Target, a DUF4262 domain-containing protein from Lipirellulaceae's near namesake family, Lacipirellulaceae: MSEDQEILEAVDRHGWQAINISDTDPPFMYTVGLTKTFKHPEAITIGLEPSTAQRLLSDFVEGLRMGLRFDCDGTSDHEVFASEVGFRRVDESQHPVFAGYAMSFCRLSNLSLDVVQVFWPDSHGKFPFEANCDESCYRLQPRLDIPLTASESQEFRWMDDL

Starting design, a 64-residue minibinder: RRRRNDLLALIAAAQYILFELRRQGDINREAIREAIEFALPDFEGVSITISFDDNGNFTIRIRR

Modelled complex:
């Protein structure tokens, strides 16, 4: 079995894998394989403790297995998730910066990468994409649905050669 | 802002290097650390740890 085939089969074994970026400020976690298994955007969540992020992404995948879709902007009730969550499509310019492993996986698989950011709310139920979201919640969840600035795009252009 | 972008560049690079080393069958913590330190020498003093579980999940810890 080739190494490329082993990478593909590792995803197929459970339908997905998690990539966890920890001890950074903020930490983040995203899925790899939902594009292949469910023809659905990958999910990224930012600012949660690793065990909490893992549970949220596991719930996300279970929702997909039940036939639900989370690929439109909006929110979801408590039926699938432990609490209400929000969704926004991640801008394509953010993919190389935050989801590089998923991007490489999709390239290997001849798939196009899309990503949805799963937001968690503040203590008043406000998400970072809403007015008056608490600063602690907002600062932990960078808005990836906003494109990189022109300056940032130039700074990260080197990634096109990887 | 500038410091945050430098850390994001390191995080981005680590993900690509991890994938490429995995494709080569050379996935181990020392090879990944050496590749990152060679490619991004300006990030001295940064500790990078890769771990994975039986389900194939990866954790990249980046600590200054």
């Amino acid at each position: 079995m080739s190494e490329d085939q082993e990478i593909l089969e590792a995803v197929d074994r459970h339908g997905w894998q998690a990539i966890n970026i920890s001890d950074t400020d903020p930490p983040f976690m995203y899925t790899v394989g939902l594009t292949k298994t469910f023809k659905h955007p990958e999910a990224i969540t930012i600012g949660l403790e690793p065990s909490t992020a893992q549970r949220l992404l596991s719930d996300f995948v279970e929702g997909l297995r039940m036939g639900l879709r989370f690929d439109c902007d909006g929110t979801s009730d408590h039926e699938v998730f432990a609490s209400e969550v929000g969704f926004r499509r991640v801008d394509e310019s953010q993919h190389p910066v935050f989801a590089g492993y998923a991007m490489s996986f999709c390239r290997l698989s001849n798939l196009s990468l899309d990503v949805v950011q799963v937001f968690w709310p503040d203590s008043h139920g406000k998400f970072p994409f809403e007015a008056n979201c608490d600063e602690s919640c907002y600062r932990l969840q960078p808005r990836l649905d906003i494109p990189l600035t022109a300056s940032e795009s130039q700074e990260f252009r080197w990634m096109d050669d990887l | 802002r500038r410091r945050r972008n430098d850390l994001l560049a390191l995080i981005a690079a680590a993900q690509y290097i991890l994938f490429e080393l995995r494709r080569q069958g050379d996935i181990n913590r020392e090879a990944i650390r050496e590749a990152i330190e060679f490619a991004l020498p300006d990030f001295e003093g940064v500790s990078i740890t890769i771990s994975f579980d039986d389900n194939g999940n990866f954790t990249i810890r980046i600590r200054r």

The site has two parts. The binder's second strand pairs with the target strand running from Q17 to S22, while its first helix lies across a largely hydrophobic surface that includes target I21, V97, Y101, F105 and F156. All structures and outcomes here are computed, with each effect reflecting how a model rates the predicted interface. Mutations always refer to the binder, and the starting design is the first lead.

## Step 1

Problem: How does Y16M+N28D+N55Y compare with the starting design?

Solution: It ranks worse. In the first helix, binder Y16 rests against target P96, G100, M159 and L162, of which methionine keeps only L162. At loop position 55, tyrosine still meets target H14 but loses asparagine's hydrogen bond to it. Either loss could matter; position 28 stays out of steady contact.

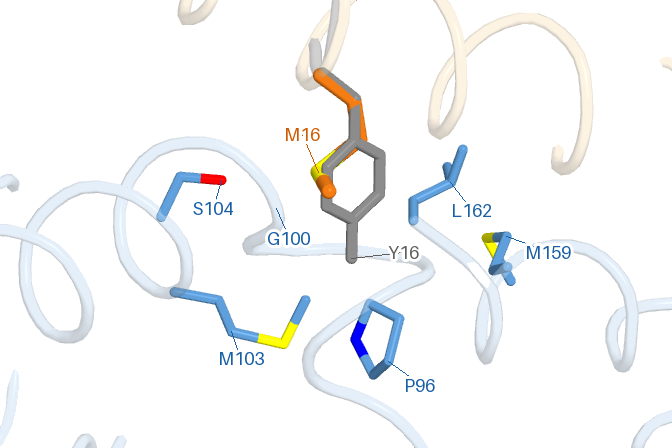
Y16M near target P96, G100, M159 and L162, with the old side chain gray, the new one orange and target residues blue. Only one of the repeated predictions is pictured each time, with dashes for its possible hydrogen bonds; the text follows the consensus of the predictions, so the two can differ.

## Step 2

Problem: What does N5R+L8K+A13R do, in the opening loop and first helix?

Solution: It ranks better and becomes the current lead. Binder R5 replaces a hydrogen bond to target E155 with a salt bridge, a plausible gain from pairing opposite charges. Binder K8 keeps target V97 but gives up F98 and F156, while position 13 still meets target W158. No mutation can be credited alone.

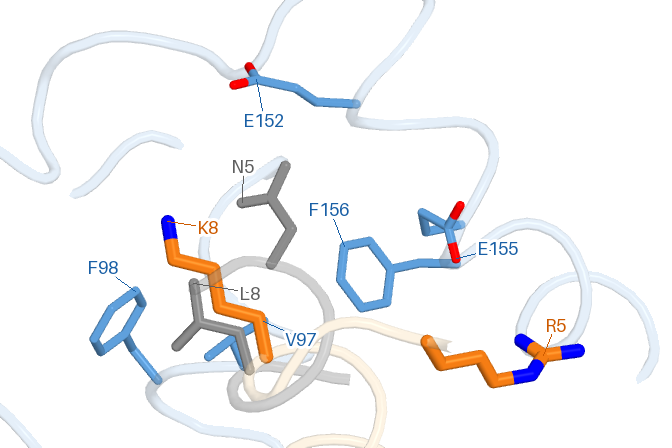
L8K and N5R beside target V97, F98, E152, E155 and F156.

## Step 3

Problem: How does the lead respond to L7N+N55S+F58W?

Solution: The variant ranks far worse, and the model cannot place it reliably. In the lead's second strand, F58 sits against target I19 and Y101, where tryptophan may be too bulky. Changes at binder L7, away from the interface, and N55, beside target H14, could also contribute.

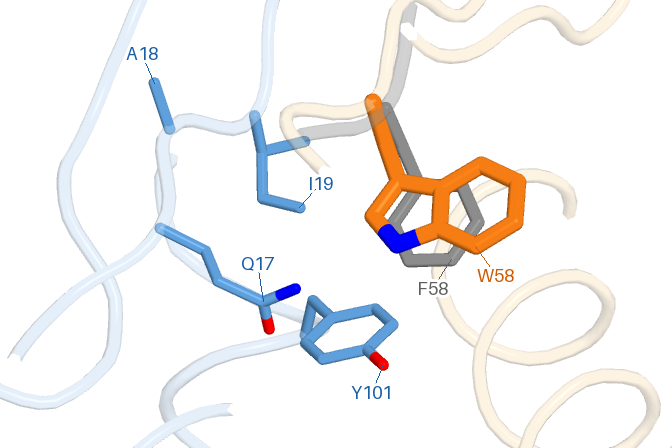
F58W with target Q17, A18, I19 and Y101.

## Step 4

Problem: What follows from Y16N+I60K+R63L?

Solution: A far worse ranking, with no dependable docking. The lead's I60 lies against target I21 within the strand pairing, probably a poor place for a charge. The other mutations remove the binder's aromatic ring beside target W158 and L162, and an arginine that bridges to target D23.

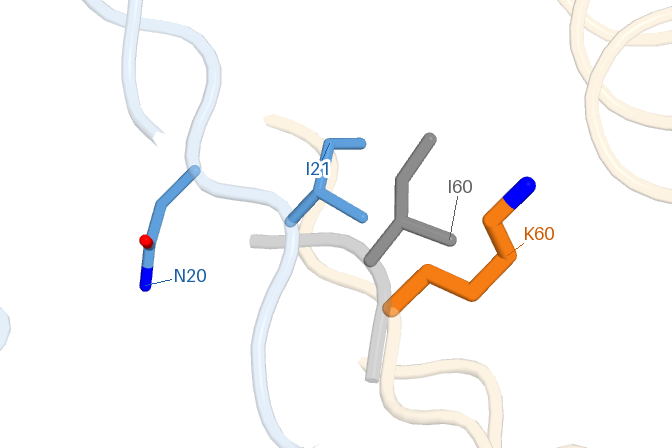
I60K, laid onto the earlier pose, with target N20 and I21.

## Step 5

Problem: How does F58I fare alone in the second strand?

Solution: It ranks better and is carried forward. Like phenylalanine, isoleucine touches target I19 and Y101, with backbone hydrogen bonds to target A18 and N20. The unchanged contacts do not explain the gain, though isoleucine's shape and preference for strands may help.

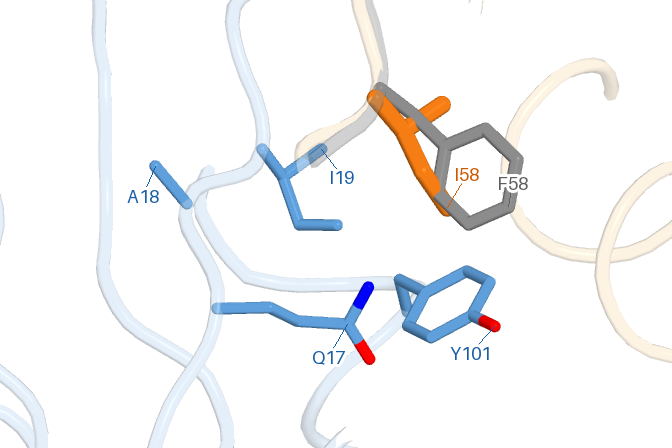
F58I with target Q17, A18, I19 and Y101.

## Step 6

Problem: Where does R2Y+G25S+R61Y leave the design?

Solution: It ranks far worse. Binder R61 forms a salt bridge with target D23, whereas neutral tyrosine leans on target S22. Binder T59 also loses its hydrogen bond to target N20. Positions 2 and 25 make little or no contact, so disruption along the strand is a reasonable suspect.

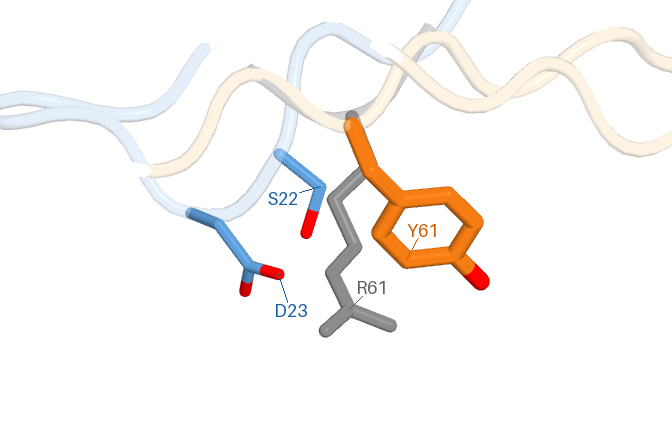
R61Y beside target S22 and D23.

## Step 7

Problem: What is the effect of L18M+G25K+G56Q?

Solution: The design ranks far worse, and the binder shifts on the target. Position 18 in the helix loses target Y101, and position 56 loses its backbone hydrogen bond to target Q17. Glycine allows backbone shapes that other residues resist, which may matter at 56 or at loop position 25.

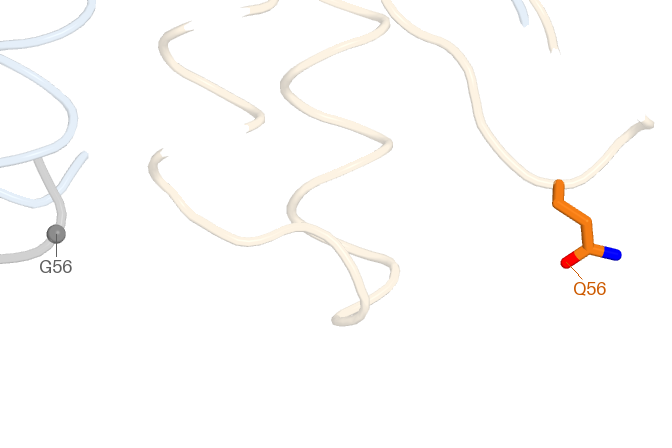
G56Q, with the old binder laid onto the new pose and no target residue near enough to draw.

## Step 8

Problem: How does K8I+Q15I+I62R rank?

Solution: Far worse, and its placement is uncertain. The lead's Q15 hydrogen bonds to target Y30 and the backbone of target V97, G100 and Y101, which an isoleucine side chain cannot do. Binder K8 beside target V97 and I62 beside target T24 change too, so the cause is not isolated.

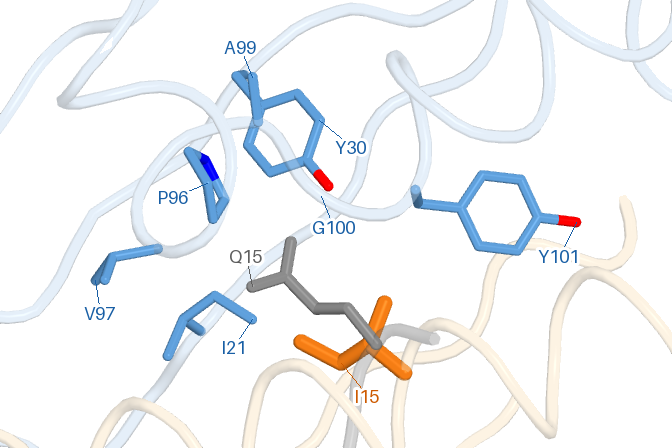
Q15I, laid onto the earlier pose, with target I21, Y30, V97, G100 and Y101.

## Step 9

Problem: What happens with I11K+A12D+Y16W, all in the first helix?

Solution: It ranks far worse, without a trustworthy predicted complex. In the lead, I11 meets target I21, F28 and V97, and A12 meets target P96, V97 and F156. Burying charges against these nonpolar groups is probably costly. Binder W16 also brings a larger ring to the position beside target W158 and L162.

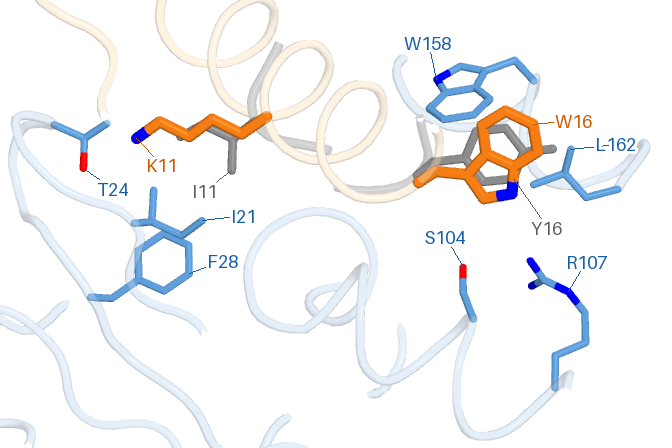
Y16W and I11K, laid onto the earlier pose, with target I21, F28, W158 and L162.

## Step 10

Problem: How does R2Y+L18D+R61H compare with the current lead?

Solution: It ranks far worse, despite new bonds from binder D18 to target Y101 and binder R4 to target D25. Binder H61 only grazes target S22 and D23, losing the salt bridge, and the helix loses contacts with target I21, P96 and V97. Step 6 also removes that bridge, but shares R2Y, leaving the cause unsettled.

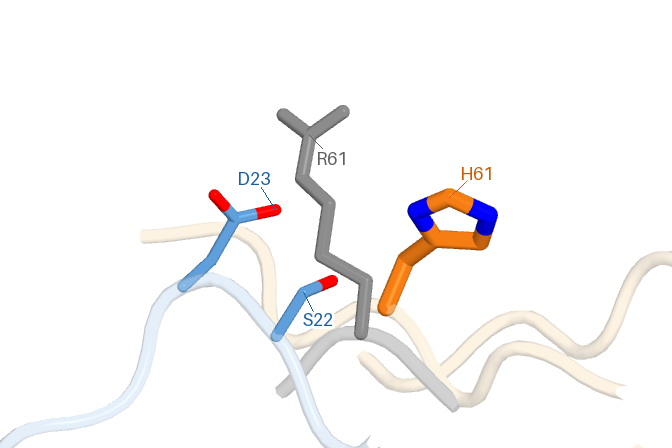
R61H beside target S22 and D23.

## Step 11

Problem: What comes of K8A+D54E+I58V?

Solution: The result ranks far worse. Binder V58 keeps the strand pairing and target I19 but no longer reaches target Y101, while position 8 loses target V97. Both shorter side chains may leave gaps. Loop position 54 has no lasting contact in either form.

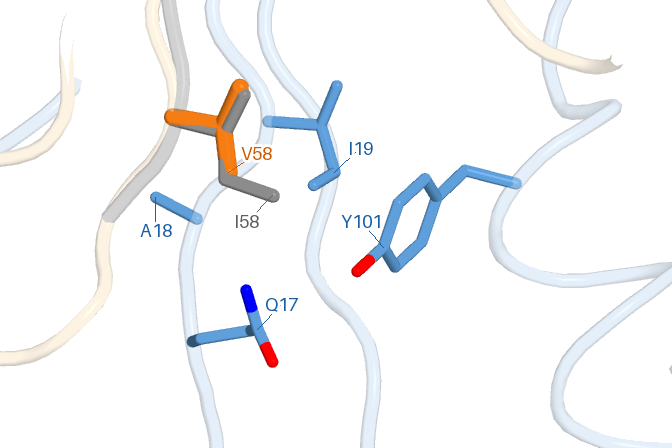
I58V with target Q17, A18, I19 and Y101.

## Step 12

Problem: How does Q24R fare at the end of the first helix?

Solution: It ranks worse. Both side chains merely brush target E3, so the added charge finds no salt bridge. Farther along, binder K8 gains one with target E152, but binder I11 and A12 lose contacts with target P96, V97 and F156. The cost may be indirect.

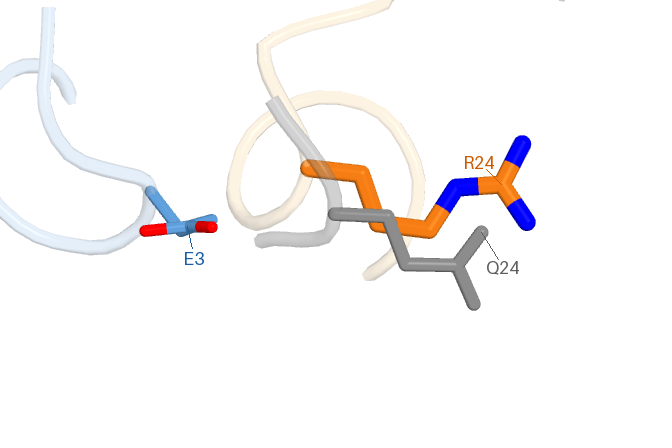
Q24R near target E3.

## Step 13

Problem: What does Q24H+I27V+T59N do?

Solution: It ranks about the same, and the lead is retained. In the strand, binder N59 keeps threonine's hydrogen bond to target N20 and adds another to target S22, without a net benefit. Positions 24 and 27 remain marginal to the interface.

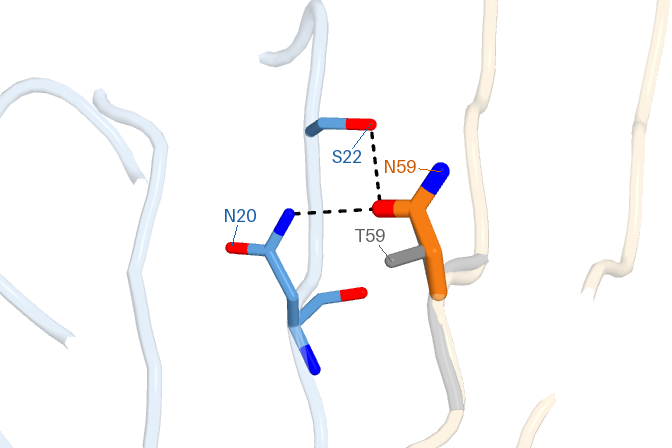
T59N with target N20 and S22.

## Step 14

Problem: How does the lead respond to L18W+F19M+I58H?

Solution: The variant ranks far worse and cannot be docked with confidence. All the replaced residues touch target Y101 in the lead, with binder F19 also reaching target I7, S104, F105 and L108. Adding bulk, removing a ring and introducing polar histidine together probably disrupt this hydrophobic cluster.

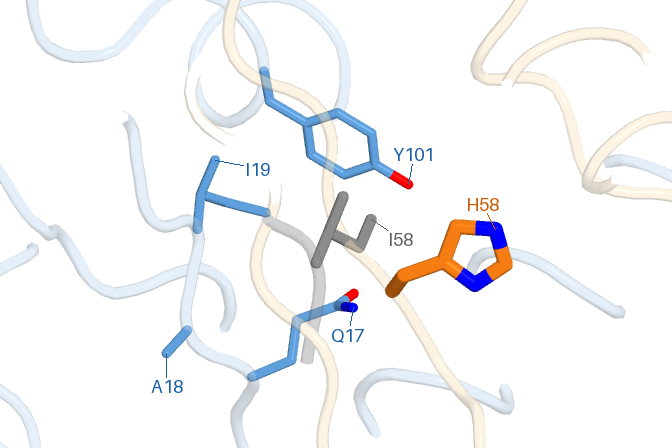
I58H, laid onto the earlier pose, with target Q17, A18, I19 and Y101.

## Step 15

Problem: Where does A9S+R22W+R64Q leave the design?

Solution: It ranks better and takes the lead. In the helix, binder R22 touches target I7 and hydrogen bonds to target Y101. Tryptophan instead nestles against target L8, E9 and F105, hydrogen bonding to target E9, the backbone of L8 and, through its own backbone, Q5. Binder R23 trades its salt bridge with target D4 for contact with L108. Positions 9 and 64 contribute little contact, so the large ring is the likeliest, though unisolated, cause.

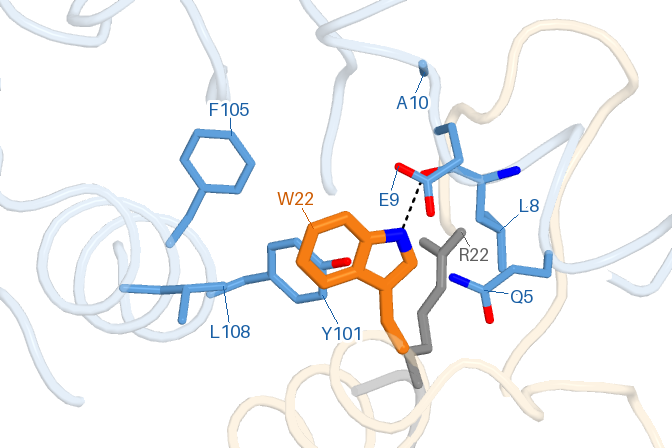
R22W among target Q5, L8, E9, Y101 and F105.

## Step 16

Problem: What is the effect of R3S+L21I+I58V?

Solution: It ranks worse. As in step 11, binder V58 falls short of target Y101, and here it loses target L8 too. Binder W22 also loses its hold on target Q5 and E9. Positions 3 and 21 have little or no contact in the lead, though they could act indirectly.

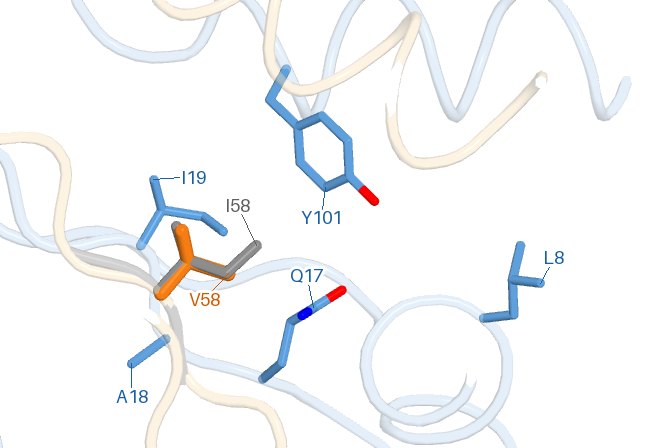
I58V with target L8, Q17, A18, I19 and Y101.

## The final design

The best design comes from step 15 and carries N5R+L8K+A9S+A13R+R22W+F58I+R64Q. It ranks far better than the start, with a confidently predicted interface.

Final sequence: RRRRRDLKSLIARAQYILFELWRQGDINREAIREAIEFALPDFEGVSITISFDDNGNITIRIRQ

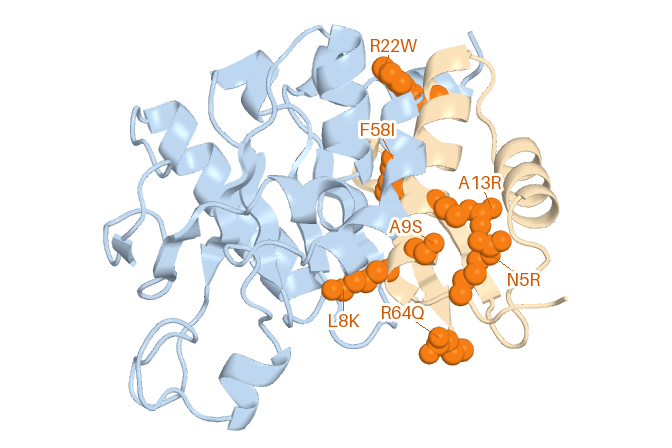
The whole final complex, with the target pale blue, the binder pale orange and side chains that differ from the start as orange spheres.

## What this target wants

The predictions favor a strand, binder positions 56 to 62, paired along target Q17 to S22. Isoleucine suits 58, where it beats phenylalanine in a direct comparison. The best design also keeps glycine at 56, isoleucines at 60 and 62, and arginines at 61 and 63 near acidic target D23. Position 59 appears to accept threonine or asparagine.

On the binder's helix, they favor nonpolar I11 and small A12 against the target patch around V97 and F156, and Q15 for hydrogen bonds to target Y30 and nearby backbone. Aromatic Y16 meets target W158 and L162, L18 and F19 cover target Y101, and W22 extends the interface to target L8 and F105.

Designs rank worse with charges at binder 11, 12, 18, 60 or 62, with valine, histidine or tryptophan at 58, or without G56, Q15 or R61. These warnings come from combined mutations, so each is provisional. Arginine at 24 ranks worse on its own. Overall, the predictions favor preserving the close nonpolar fit and strand pairing over adding polar contacts at their expense.